# Mutating a minibinder against an actinomycete thioesterase

The binder covers a stretch of an Actinomycetes thioesterase where a largely hydrophobic helical face meets neighboring strands and loops. It is a 92-residue minibinder that touches this surface with two helices.

Target: MTDTTGTYKLWRKLSDKPLGKLAFSAGASLKAPYFASVTPYVAELEYGHAVVKGPKWWFVQNHIGTFHAIAACNLAEVGMGMVMEASTPASHRWLPKSMKVDYLAKAESSLTATASFLEPVDWDAITAGQDVVVDIAIRDNKGTEVVHAQITTWVTPKPAK

Starting binder: SELEERIETLEIDLKEQYEIMADFKPFDEFMAKREEEDDDDDDDDDDDDDDEDEEIFEELKADVLVYKAFFGAMLEGNERILEKMKEELAAQ

Co-folded model of the target and the binder:
């Protein structure tokens, strides 16, 4: 049993209530306000797994009317952040390190990001610093994968007192 | 046609966005209840779950109001785009 973040504790309190997922999404996004630019809605969140919806509207479009590529990257980063907040034990901390993105098809609708660990994480084995990769598949409203991202985080133990 | 496909794509999105927007109804009810209860005579000893829910929603109240404004603008903008596309299709 690992101690969890305050963000994930809030999800656990809210996710099965009316309004709960919407309230969680608003609170989580507005604490890091640039995330709110893609108006994310966290549909699923558990250890090693997050599903985040990014609605399409004029604010996130490029000049030809598709979901802006950088807005999609921001949605991927929300997905990574949710997975890491749901999964990182209190004994450890993380920072984003890099992102690799492939643009696979036109993003012509609202998007759904599904985030998970690329490989299972052994937190107790992380005694100095280690890369932990989150894999994010982004699909349009017909199920077609339009963007694929991998975000590498740098995970370290917290300092001893 | 391409225009018909674009209309269908937006209609699918709007349906989901309206479903998300319906989640604001419990929040609107919470807000209306708070404005009525400027009181000092309610003694409800057995209501621990309601108290915890109320505290959570009070902490998130401003954030939910911001999201309500965002989704409202989103729905209006997308409905306007859909209307224009349907007019364009009818003119073909």

All structures and binding outcomes here come from computational prediction, not measurement. Each trial mutates the template, the best design so far. Mutated positions belong to the binder, and the residues they contact belong to the target.

## Trial 1

What follows from E to P at position 16, which salt-bridges K53, and Y to N at position 67, which packs against S25, A26, T39 and P40 and hydrogen-bonds to S29 and P40's backbone?

The pair is predicted to be severely damaging. No reliable pose emerges. Proline may disrupt the first helix, and asparagine lacks the ring's bulk.

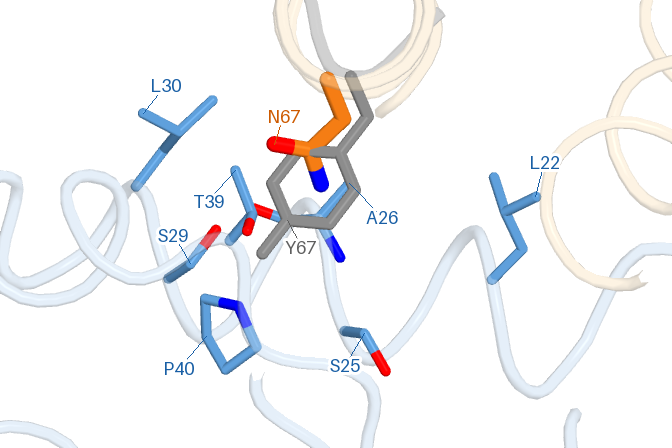
Y to N at position 67 near target A26, T39 and P40, with the old side chain gray, the new orange and the target's residues blue. Each close-up shows one of several predicted models, with close polar atoms joined by dashes; the text counts only contacts that most of the models share.

## Trial 2

How does the binder fare with F to Y at position 71, which rests on P55, and G to N at position 77, which has no steady contact?

Predicted to be advantageous, both mutations enter the template. Y71 keeps P55 and hydrogen-bonds to T39's backbone, while N77 grazes W57 and W58. Either could help anchor the second helix.

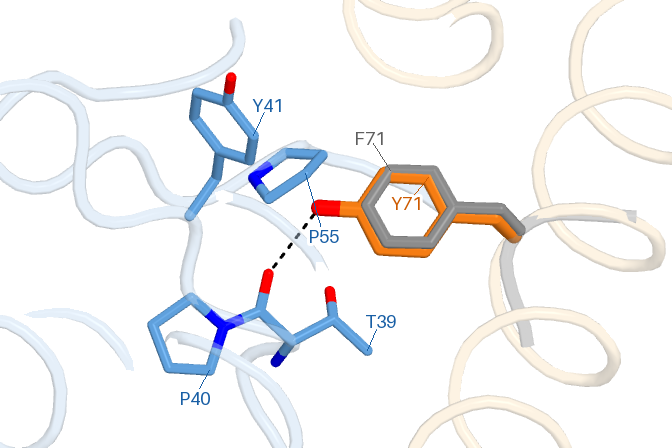
F to Y at position 71, near target T39 and P55.

## Trial 3

What about E to R at position 5, without a steady contact, and D to P at position 23, which touches L22 and hydrogen-bonds to Y41?

The change is predicted to be advantageous and is carried forward. R5 salt-bridges E108, and P23 packs against P18 and L19, a greasy patch that probably suits proline better than a carboxylate.

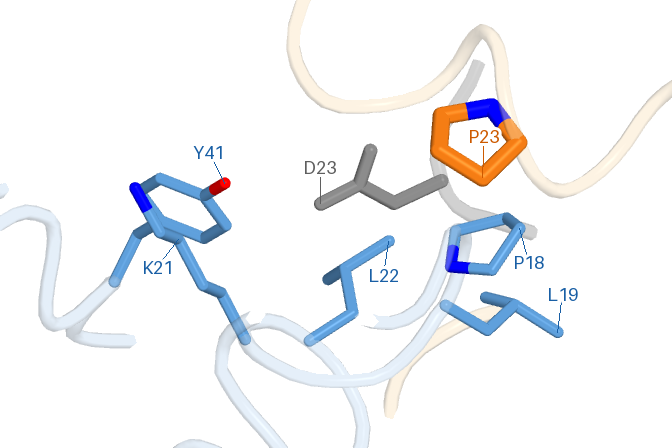
D to P at position 23, near target P18, L19, L22 and Y41.

## Trial 4

What comes of Y to I at position 67, lying between the target's helix and its T39–P40 loop, and A to V at position 73, against W57?

The prediction is heavily damaging. I67 reaches only L22 and A26, and V73 loses W57. Isoleucine seems too short to span helix and loop.

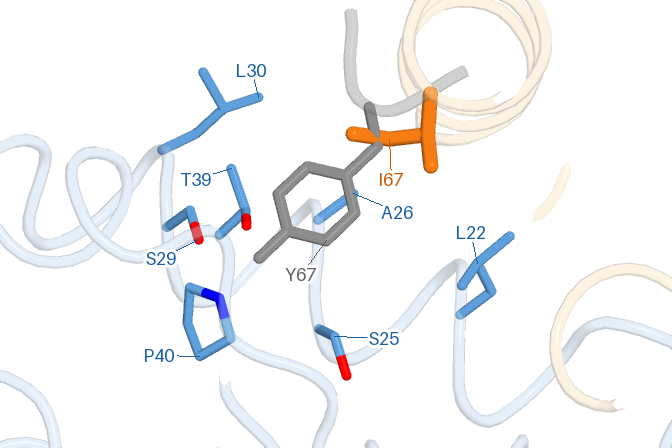
Y to I at position 67, near target L22, A26, T39 and P40.

## Trial 5

What is the effect of F to N at position 70, touching T39, and M to I at position 74, touching P55 and W57?

These mutations are predicted to be advantageous and join the template. N70 has no steady contact, but I74 covers T39, P55 and W57, perhaps fitting there more snugly. The binder's Y67 and Y71 lose their hydrogen bonds to S29 and T39, respectively.

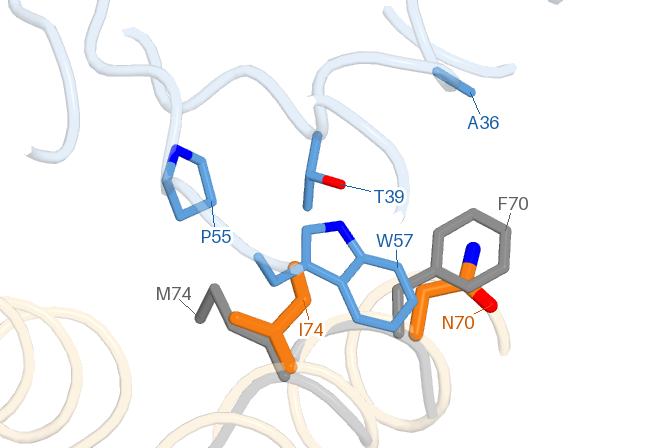
M to I at position 74 and F to N at position 70, near target T39, P55 and W57.

## Trial 6

D63 lies against A26, G27 and L30, while Y67 spans helix and loop. What follows from D to E at position 63 and Y to H at position 67?

Together they are predicted to be very damaging. E63 loses G27, and H67 loses S25 but keeps the hydrogen bond to P40. That bond alone apparently cannot secure the fit.

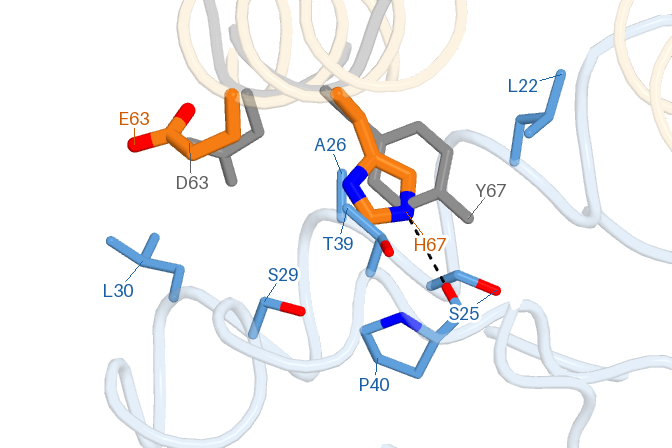
Y to H at position 67 and D to E at position 63, near target S25, A26, L30 and P40.

## Trial 7

How about E to D at position 16, paired with K53, and F to M at position 24, on L19 and L22?

The pair is predicted to be tolerated, with little change, so the template stands. D16 retains the salt bridge and M24 retains L22, which may suffice.

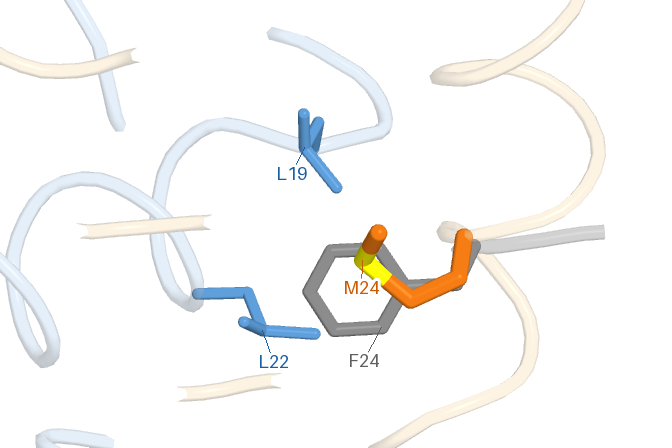
F to M at position 24, near target L19 and L22.

## Trial 8

What happens with D to W at position 63, against A26, G27 and L30, and A to F at position 73, against W57?

A strongly damaging effect is predicted. Both keep their partners, and W63 adds K31, but the binder's Q17, P23 and Y71 lose contacts. The large rings may shift the binder.

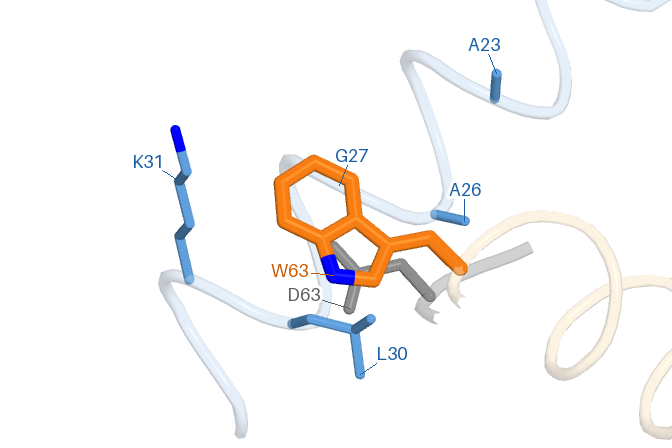
D to W at position 63, near target A26, G27, L30 and K31.

## Trial 9

Q17 touches P55 and hydrogen-bonds to S110, and Y67 hydrogen-bonds to P40. What comes of Q to Y at position 17 and Y to M at position 67?

This is predicted to be damaging. Y17 keeps P55 and hydrogen-bonds to K56's backbone instead. M67 touches L22, S25, A26 and Y41 but leaves T39 and P40, a plausible cost.

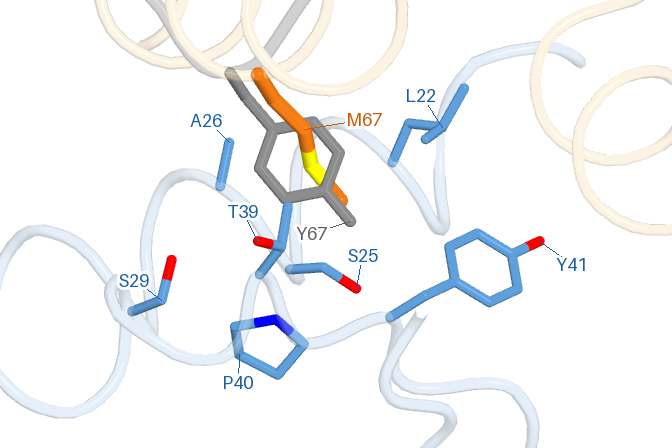
Y to M at position 67, near target A26, T39, P40 and Y41.

## Trial 10

What about Q to L at position 17, touching P55 and S110, and I to M at position 74, on T39, P55 and W57?

The combination is predicted to be damaging. M74 keeps the same partners, but L17 cannot hydrogen-bond to S110, and the binder's E16 loses K53. These polar losses may be responsible.

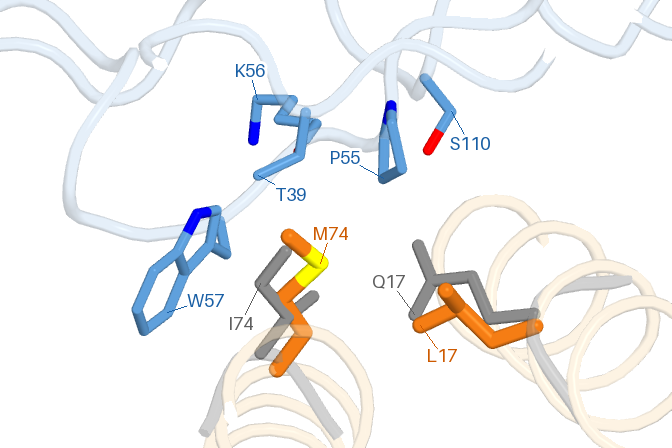
I to M at position 74 and Q to L at position 17, near target P55, W57 and S110.

## Trial 11

What results from I to M at position 20, on Y41, and E to D at position 35, without a steady contact?

The predicted effect is damaging. M20 still meets Y41 and D35 stays clear of the target. The binder's Q17 loses P55, but the contacts offer no clear explanation.

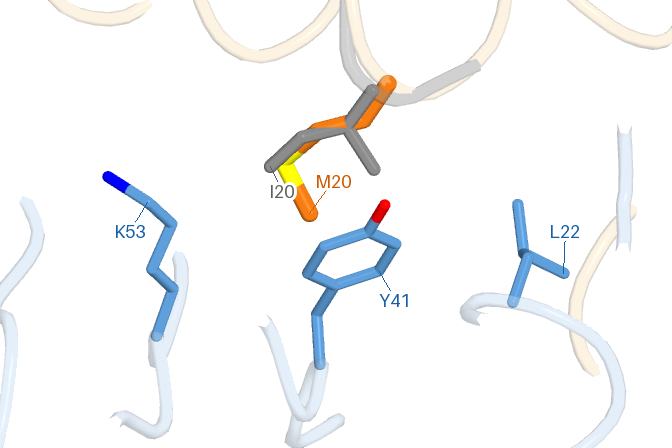
I to M at position 20, near target L22, Y41 and K53.

## Trial 12

How does the binder respond to E to D at position 16, paired with K53, and Q to K at position 17, touching P55 and S110?

These are predicted to be damaging, although both keep their contacts. Since D16 was tolerated in trial 7, suspicion falls on K17, whose charge may be unwelcome near K53 and K56.

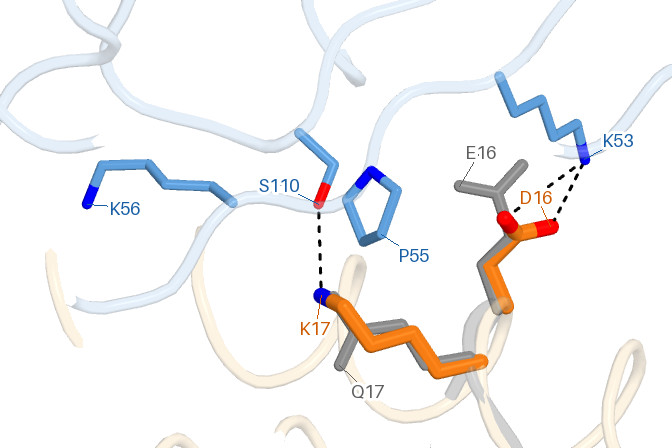
Q to K at position 17 and E to D at position 16, near target K53, P55, K56 and S110.

## Trial 13

What follows from D to S at position 63, against A26, G27 and L30, and I to Y at position 74, on T39, P55 and W57?

The pair is predicted to be severely damaging. S63 loses G27, and Y74 leaves T39 and hydrogen-bonds to K56's backbone. The binder's A73 and N77 lose W57, suggesting that the ring displaces them.

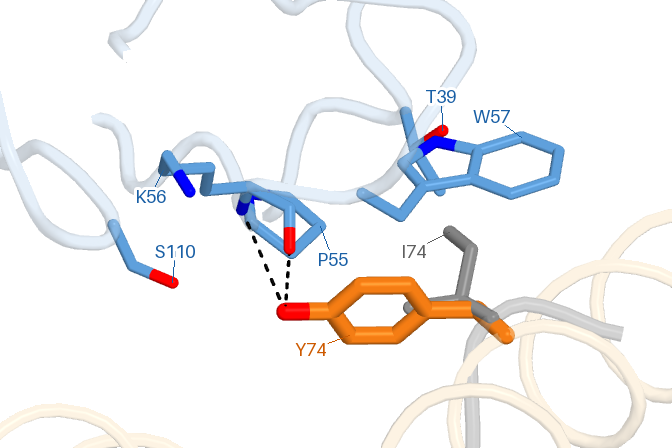
I to Y at position 74, near target T39, P55, K56 and W57.

## Trial 14

What about E to W at position 16, paired with K53, and Y to W at position 71, on T39 and P55?

A damaging result is predicted. W71 keeps its partners, and W16 packs against K53, P55 and S110. The extra packing probably cannot replace the salt bridge.

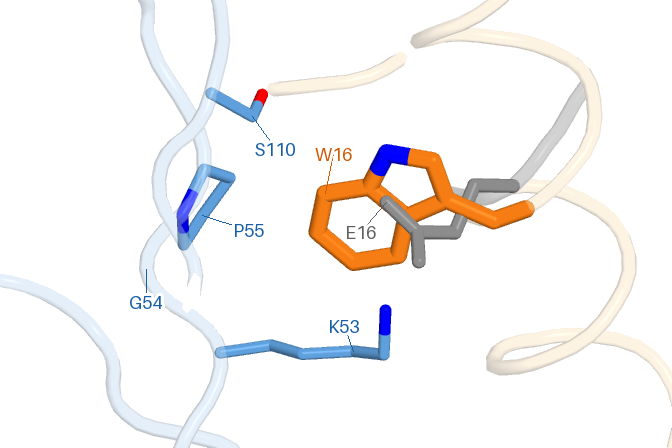
E to W at position 16, near target K53, P55 and S110.

## Trial 15

What comes of Y to W at position 67, spanning helix and loop, and I to K at position 74, on T39, P55 and W57?

Both together are predicted to be highly damaging. W67 touches only L22 and A26, and K74 only W57 and F59. Neither reaches T39, so the second helix has probably lost its seating.

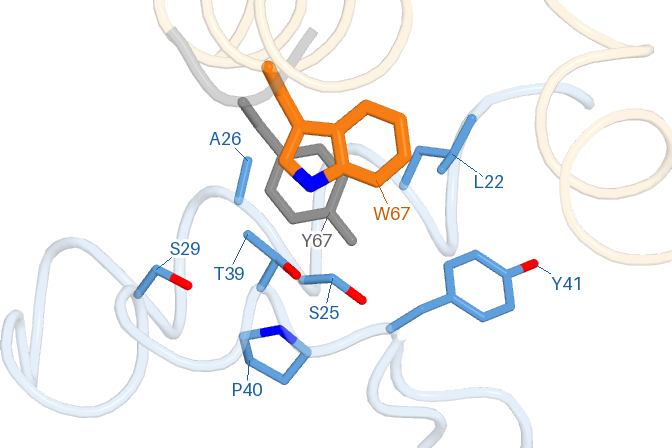
Y to W at position 67, near target L22, A26, T39 and P40.

## Trial 16

What happens with E to Q at position 16, paired with K53, and P to L at position 23, on P18, L19 and L22?

The mutations are predicted to be damaging. Uncharged Q16 loses K53, while L23 merely brushes L19, L22 and Y41. Both losses plausibly loosen the first helix.

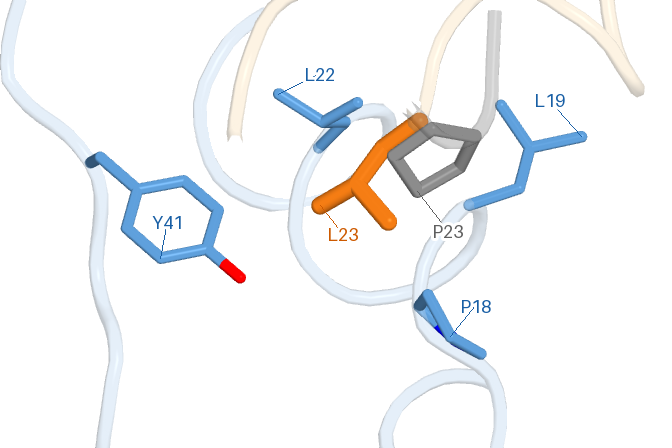
P to L at position 23, near target P18, L19, L22 and Y41.

## What this target wants

The best design comes from trial 5 and carries R5, P23, N70, Y71, I74 and N77. It is predicted to be far better than the start, with a confidently modelled interface.

Final binder: SELERRIETLEIDLKEQYEIMAPFKPFDEFMAKREEEDDDDDDDDDDDDDDEDEEIFEELKADVLVYKANYGAILENNERILEKMKEELAAQ

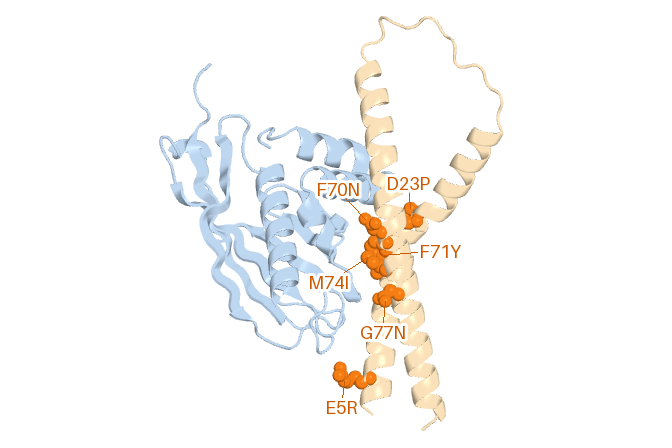
The final complex, with the target pale blue, the binder pale orange and side chains that differ from the start as orange spheres.

Mutations came in pairs, so individual roles remain inferences. On the second helix, the predictions favor tyrosine at 67, spanning the target's helix and T39–P40 loop; every trial replacing it fares worse. They also favor tyrosine at 71 and isoleucine at 74 over T39 and P55, aspartate at 63 against the target's helix, and alanine at 73 and asparagine at 77 beside W57.

On the first helix, they favor arginine at 5 near E108, an acid at 16 for K53, glutamine at 17 for S110 and isoleucine at 20 on Y41. Proline at 23 and a hydrophobic residue at 24 suit the P18, L19 and L22 patch. The binder's T9, I12 and D13 hold the S109–S110 and N141 loops but are untested.

The predictions argue against removing the charge at 16, putting lysine at 17 or 74, and adding bulky rings at 63, 73 or 74.